# Nanobody mutations against a DUF503 domain-containing protein

The site on this DUF503 domain-containing protein from Eubacteriales poses a problem of mixed chemistry: tyrosine and proline rings lie close to glutamates, so a binder must accommodate both nonpolar surface and negative charge. All structures and binding outcomes here are computed, with no affinity measurements behind them.

Target sequence: MTTLSARLTFYIPYSVSLKDKRQVCRSLVEKTRNRFNVSIAEVDTQDAHKTLTLGIAVVSGDTAHAQRSLNQIIRFMEEHAEAELIDIEEGA

Starting nanobody: QVQLQESGGGLVQAGGSLRLSCAASGSTSSIKFYGWYRQAPGKQREFVAISFGGFTKYAGSVKGRFTISRDNAKNTVYLQMNSLEPEDTAVYYCNVGNVGAEYWGQGTQVTVSA

Predicted complex (target, then binder):
Amino acid sequence: MTTLSARLTFYIPYSVSLKDKRQVCRSLVEKTRNRFNVSIAEVDTQDAHKTLTLGIAVVSGDTAHAQRSLNQIIRFMEEHAEAELIDIEEGA
Amino acid sequence: QVQLQESGGGLVQAGGSLRLSCAASGSTSSIKFYGWYRQAPGKQREFVAISFGGFTKYAGSVKGRFTISRDNAKNTVYLQMNSLEPEDTAVYYCNVGNVGAEYWGQGTQVTVSA
């Protein structure tokens, strides 16, 4: 059994409030959970209205499958976020 | 190190159109987003439109009437403003940059008369 995690930081240039950020966060989290079996939550920068820091985690029977799943989720999140992915820290 | 020059503002009657331009010079390869904001007298500056990556976003009050676009060869972003209303009267500011630095133009006046 393998568990892998990543910490993703997104920049939201048009956000002027925490309400704007919460809309971006909710949309991305919902889209990602609808597509993947993934644990996902905001894990840092809760007080920054232009920065959204999400943690994700996956579990699989083997490491190769877990890594492929993690990579797919990261690509999906980058494609579907209304924000720019600026940092990825795996194993966080 | 990015300099911005807005143009295209002016006086127009309600229902009319204007096209704003913002030309960027200097270290333009670092620019990740291009946007427009506006500020009416006695009000706070408000978001109008932004383009970054393959994504665009508009304020609800201008969606369907305004269109943001870019000419990469000229490092210029445009705001096409159609069906203008007196409530669109403001100084319009170009805003460009990246996570590390944001740059603002000096603004161009748009006045929409009844």

Numbering is sequential along each chain, not by an antibody scheme. Each candidate is compared with the working design, the best so far. Mutations are always in the binder, and the contact partners named are always the target's.

## p.Lys57Ile

In CDR2, Lys57 rests against Tyr14 and forms a salt bridge with Glu82. Placed in the starting design, p.Lys57Ile favorably shifts predicted binding and is carried forward. Isoleucine touches both residues without the charge pair. Nonpolar contact with the tyrosine ring may be worth more than a salt bridge, for which water competes.

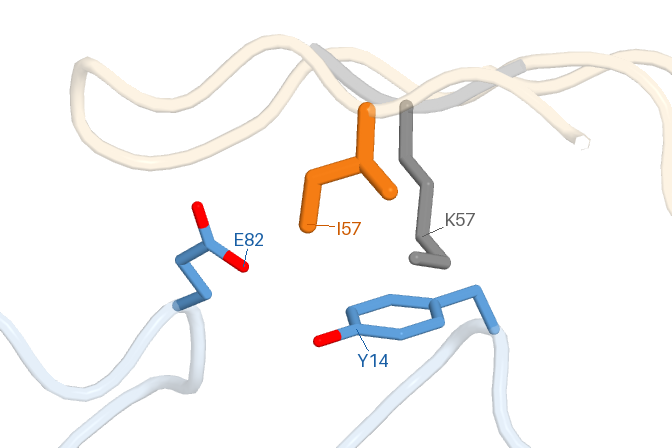
p.Lys57Ile beside Tyr14 and Glu82, with the old side chain gray, the new one orange and target residues blue. Throughout, dashed lines are the polar contacts of just the one model drawn; only those that persist from model to model count as bonds in the text.

## p.Ile57Ala and p.Asn98Asp

Ile57 meets Tyr14 and Glu82, while Asn98 in CDR3 grazes Tyr11. Engineered into the working design, these mutations greatly loosen predicted binding and are dropped. No reliable complex emerges. Lost nonpolar surface or added negative charge near an acidic site could be responsible.

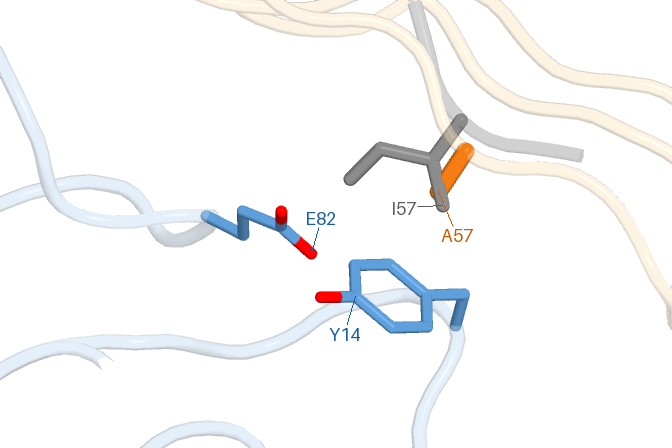
p.Ile57Ala beside Tyr14 and Glu82.

## p.Phe55Trp

Phe55 in CDR2 lies against Glu79 and Glu82. With p.Phe55Trp, the binder is expected to bind about as well as before, so phenylalanine stays. The larger ring also reaches His80, apparently to little benefit.

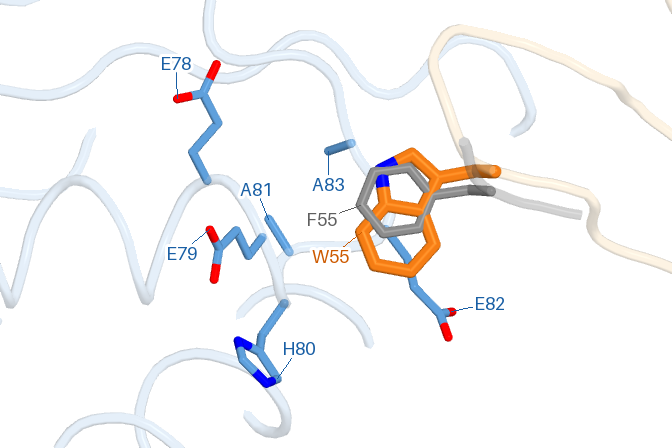
p.Phe55Trp with the target stretch from Glu78 to Ala83.

## p.Phe55Arg

This candidate puts a positive charge in place of the ring touching Glu79 and Glu82. With p.Phe55Arg, the modelled association seems to deteriorate sharply, and the mutation is rejected. Its placement on the target is uncertain. Despite the neighboring acids, charge apparently cannot replace a broad aromatic face.

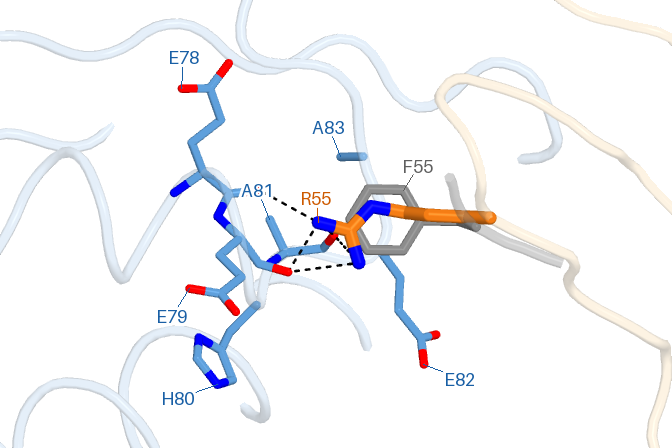
p.Phe55Arg with the target stretch from Glu78 to Ala83.

## p.Ile50Ser

Ile50 in CDR2 contacts Pro13 and Tyr14. The computed interface after p.Ile50Ser is plausibly much less stable, so isoleucine remains. No dependable binding mode is found, perhaps because small, polar serine cannot cover the two rings.

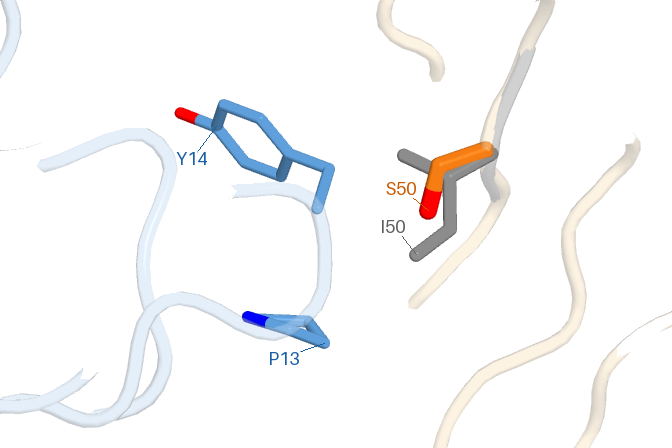
p.Ile50Ser, overlaid on the earlier design's pose, beside Pro13 and Tyr14.

## p.Phe33Ser and p.Phe52Met

Phe33 in CDR1 touches Tyr11 and Pro13, and Phe52 in CDR2 touches Pro13, Tyr14, Glu82 and Ala83. Placed in the working design, the pair shifts predicted binding very unfavorably and is discarded. The complex cannot be modelled with confidence. Two rings leave Pro13 at once, so their contributions cannot be separated.

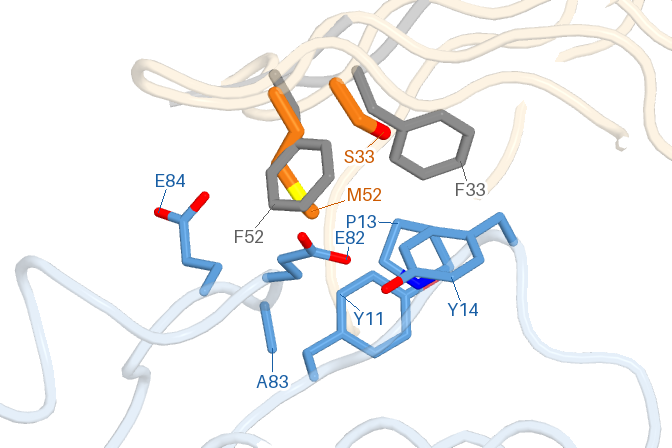
p.Phe52Met and p.Phe33Ser near Tyr11, Pro13, Tyr14 and Glu82 to Glu84.

## p.Phe33Ser and p.Phe52Leu

The same two rings flanking Pro13 are replaced, now with leucine at 52. These mutations markedly loosen predicted binding and are not kept. The binder again lacks a credible position. Serine is common to both pairs, which casts suspicion on it without isolating it.

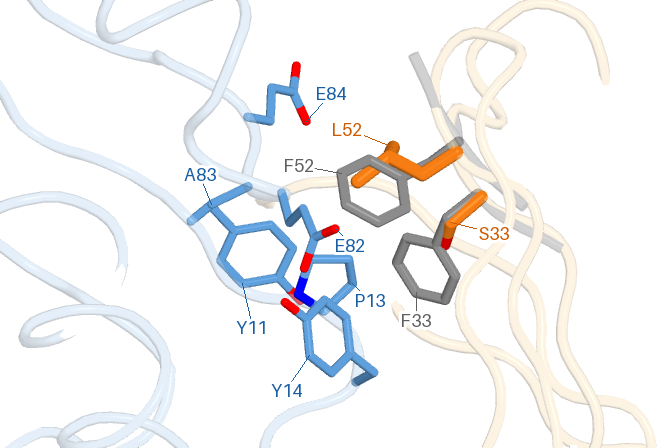
p.Phe52Leu and p.Phe33Ser, overlaid on the earlier design's pose, near Tyr11, Pro13, Tyr14 and Glu82 to Glu84.

## p.Ile57Thr and p.Val99Leu

Ile57 contacts Tyr14 and Glu82, and Val99 in CDR3 contacts Tyr11. Together, the mutations are predicted to make the nanobody bind far worse, and neither is retained. No trustworthy interface is obtained. Threonine's polarity may suit Tyr14 poorly, though leucine could also contribute.

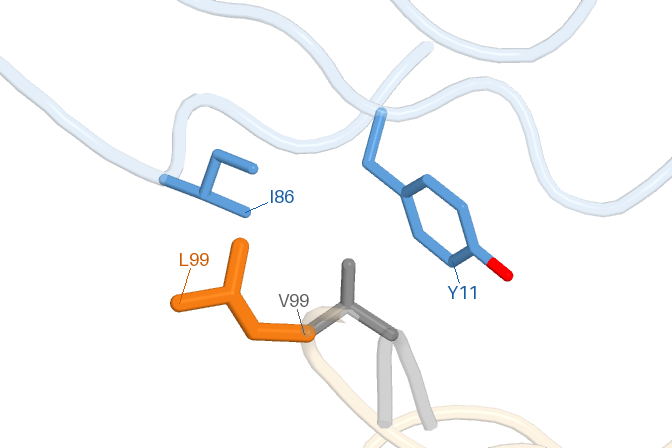
p.Val99Leu beside Tyr11 and Ile86.

## p.Phe33Tyr and p.Ile57Val

Phe33 spans Tyr11 and Pro13, while Ile57 adjoins Tyr14 and Glu82. With both mutations, the predicted association seems to hold, and the working design stands. Val57 keeps both partners, Tyr33 touches only Pro13, and the binder's Glu102 loses its hydrogen bond to Tyr11. Preserving a ring and a branched hydrocarbon may explain the tolerance.

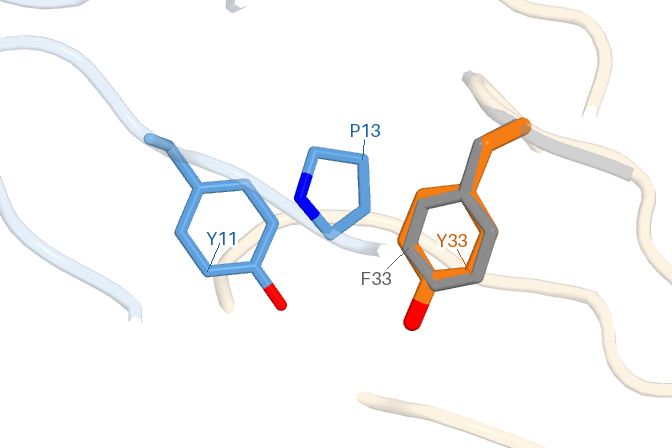
p.Phe33Tyr beside Tyr11 and Pro13.

## p.Asn98Val

Asn98 makes only glancing contact with Tyr11. After p.Asn98Val, the modelled interface is plausibly far less stable, so asparagine stays. No convincing complex forms, which so marginal a contact does not explain. Asparagine might instead support the shape of CDR3.

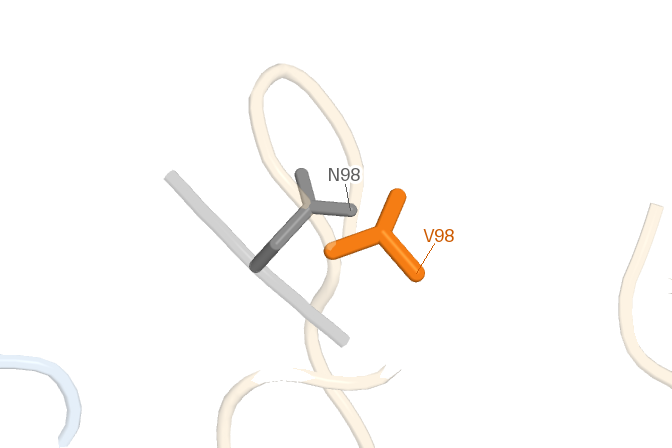
p.Asn98Val, overlaid on the earlier design's pose, with no target residue close enough to draw.

## p.Ile57Tyr and p.Val99Ile

Ile57 sits against Tyr14 and Glu82, and Val99 against Tyr11. In the working design, these mutations shift computed binding very unfavorably and are set aside. The binder's orientation is unresolved. A tyrosine at 57 may be too bulky, but neither mutation is tested alone.

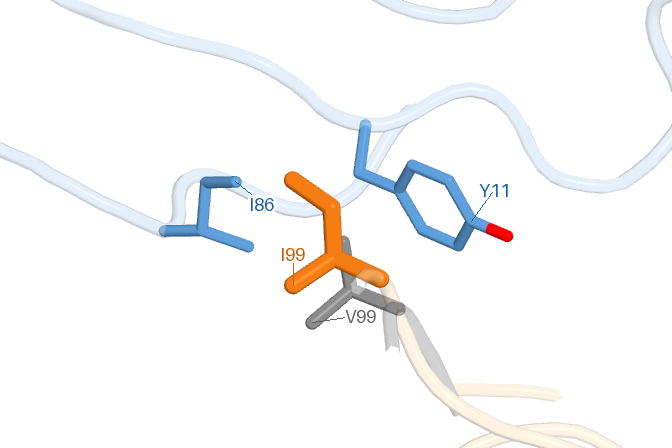
p.Val99Ile beside Tyr11 and Ile86.

## p.Phe52Arg

Phe52 bridges Pro13 and Tyr14 on one side and Glu82 and Ala83 on the other. Engineered into the working design, p.Phe52Arg greatly loosens predicted binding and is dropped. No reliable arrangement results. Burying a charge beside proline and alanine probably costs more than Glu82 could repay.

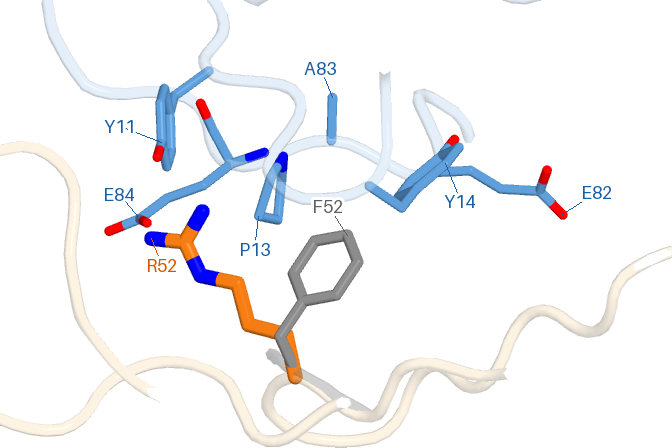
p.Phe52Arg, overlaid on the earlier design's pose, near Tyr11, Pro13, Tyr14 and Glu82 to Glu84.

## p.Val99Met

Val99 leans on Tyr11. With p.Val99Met, the nanobody is expected to bind much as before, and valine remains. Methionine keeps Tyr11 and extends to Ile86, suggesting room for a longer side chain, although its flexibility may offset the added contact.

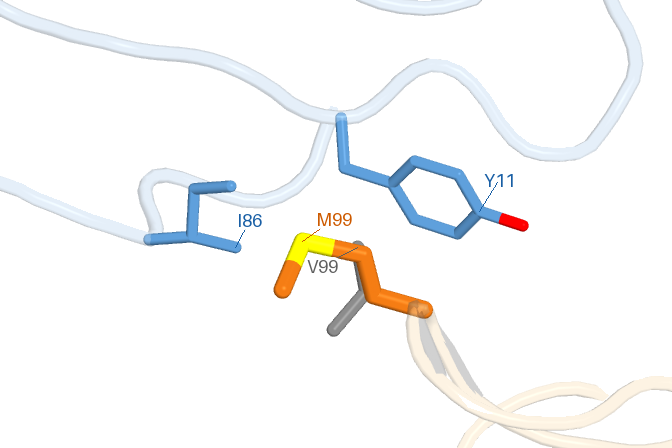
p.Val99Met beside Tyr11 and Ile86.

## p.Phe55Asp

Here a carboxylate replaces the ring lying against Glu79 and Glu82. With p.Phe55Asp, the computed association seems to deteriorate severely, and the mutation is rejected. The model offers no dependable complex. Charge repulsion is possible, but arginine fares badly too, so loss of the ring is the simpler explanation.

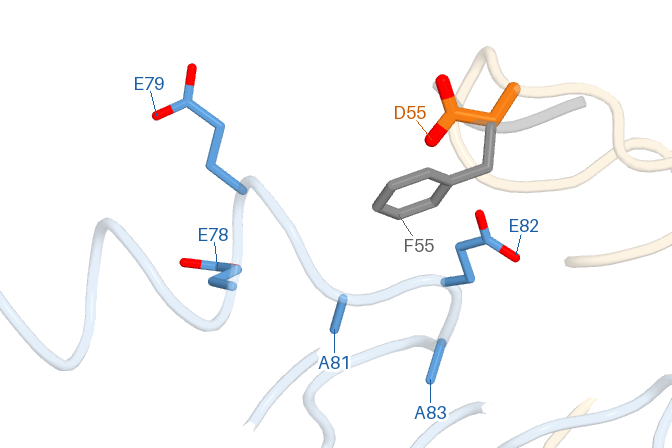
p.Phe55Asp near Glu78, Glu79 and Ala81 to Ala83.

## p.Phe52Leu

Phe52, which touches Pro13, Tyr14, Glu82 and Ala83, now becomes leucine with no accompanying change. The predicted interface is plausibly more stable, and this candidate becomes the working design.

Leu52 touches only Pro13 and Ala83. Elsewhere on the binder, Lys32 settles against Glu84, Phe55 gains His80 and Ala81, and Phe33 loses Tyr11. A smaller nonpolar residue may let its neighbors seat better. The result also points to Ser33 as the liability in the earlier pairing with leucine.

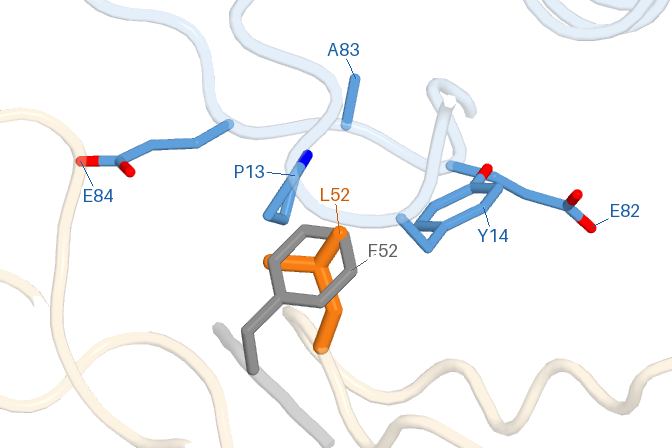
p.Phe52Leu near Pro13, Tyr14 and Glu82 to Glu84.

## p.Phe33Trp and p.Val99Phe

Phe33 now touches only Pro13, while Val99 contacts Tyr11 and Ile86 and makes a backbone hydrogen bond to Glu84. Placed in the working design, the two mutations favorably shift predicted binding, and both are carried forward.

Trp33 reaches Tyr11 as well as Pro13, Phe99 preserves valine's interactions, and the binder's Phe55 leaves Glu79. Larger rings may enclose Tyr11 more fully, but neither mutation can be credited alone.

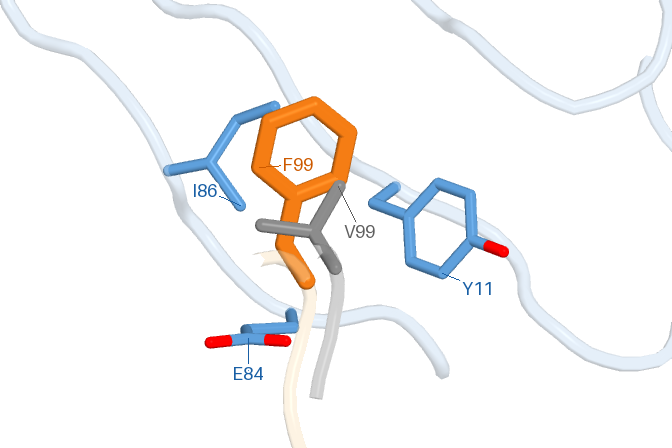
p.Val99Phe beside Tyr11, Glu84 and Ile86.

## p.Leu52Tyr

Leu52 nestles against Pro13 and Ala83. Engineered into the working design, p.Leu52Tyr substantially loosens predicted binding, so leucine stays. Tyrosine hydrogen-bonds to the Ala83 backbone and contacts Ala83 and Glu84, but loses Pro13. The new bond apparently cannot compensate for a poorer nonpolar fit.

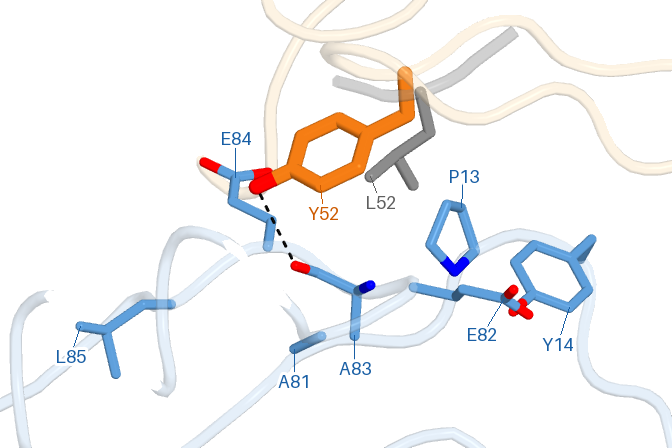
p.Leu52Tyr near Pro13, Tyr14 and Ala81 to Leu85.

## p.Trp33Ile

Trp33 covers Tyr11 and Pro13. The p.Trp33Ile mutation is predicted to make the nanobody bind far worse and is discarded. Its position on the target becomes uncertain. Since phenylalanine, tyrosine and tryptophan are all accommodated here, a flat ring seems to matter beyond hydrophobicity alone.

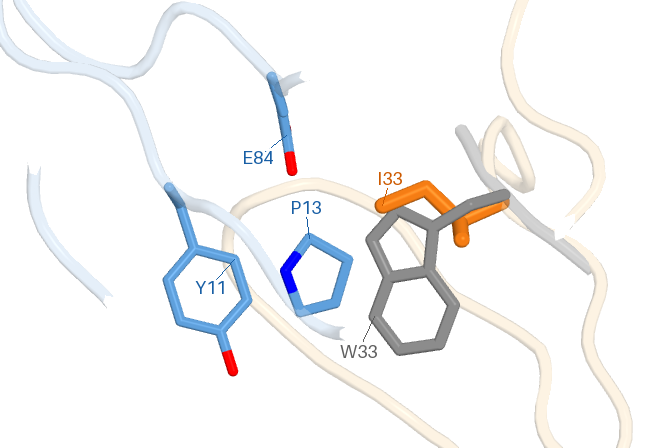
p.Trp33Ile, overlaid on the earlier design's pose, near Tyr11, Pro13 and Glu84.

## p.Trp33Gly and p.Phe55Leu

Trp33 contacts Tyr11 and Pro13, and Phe55 lies along His80, Ala81 and Glu82. With these mutations, the modelled association seems to deteriorate drastically, and neither is kept. No credible complex remains. Either lost ring could account for this, so leucine at 55 cannot be judged separately.

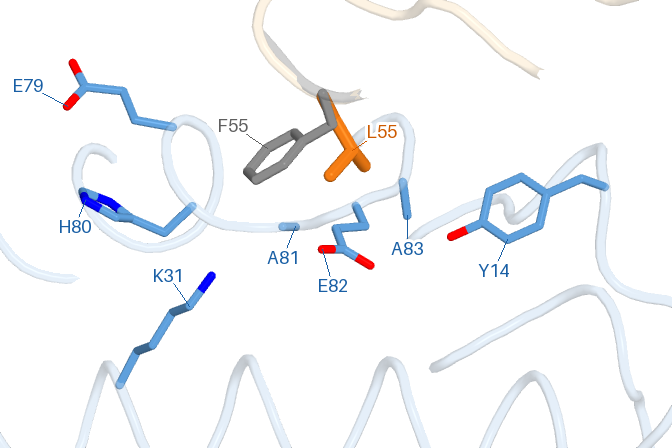
p.Phe55Leu, overlaid on the earlier design's pose, near Tyr14, Lys31 and Glu79 to Ala83.

## The final design

The best design overall carries p.Phe33Trp, p.Phe52Leu, p.Lys57Ile and p.Val99Phe. It is predicted to bind far better than the starting nanobody, with a confidently modelled interface.

Final sequence: QVQLQESGGGLVQAGGSLRLSCAASGSTSSIKWYGWYRQAPGKQREFVAISLGGFTIYAGSVKGRFTISRDNAKNTVYLQMNSLEPEDTAVYYCNVGNFGAEYWGQGTQVTVSA

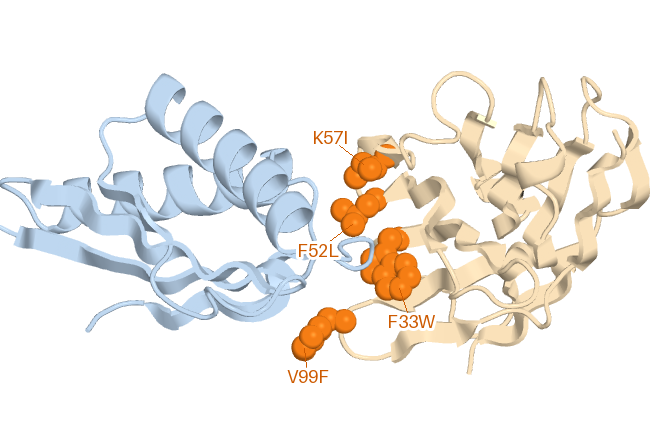
The whole final complex, with the target pale blue, the binder pale orange and side chains that differ from the start as orange spheres.

## What this target wants from a binder

The predictions favor nonpolar coverage of the target's Tyr11, Pro13 and Tyr14, extending to His80 through Ala83 and to Ile86. On the binder, they favor aromatic rings at 33 and 55, compact leucine at 52, and branched hydrocarbons at 50 and 57, with framework Phe47 also meeting Tyr14. Position 99 accepts valine, methionine or phenylalanine, the last favored in combination with Trp33.

Around this core, the binder's Lys32 rests on Glu84, and modelled hydrogen bonds link Tyr37 to the Pro13 backbone, Glu102 to Tyr11, and Phe99, through the backbone, to Glu84. Asn98 is worth retaining, though its role is unexplained.

The predictions disfavor losing the ring at 33, serine at 50, arginine or tyrosine at 52, and either charge at 55. Although the site is acidic, the final model has no salt bridge, and close nonpolar fit appears to count for more than charge pairing.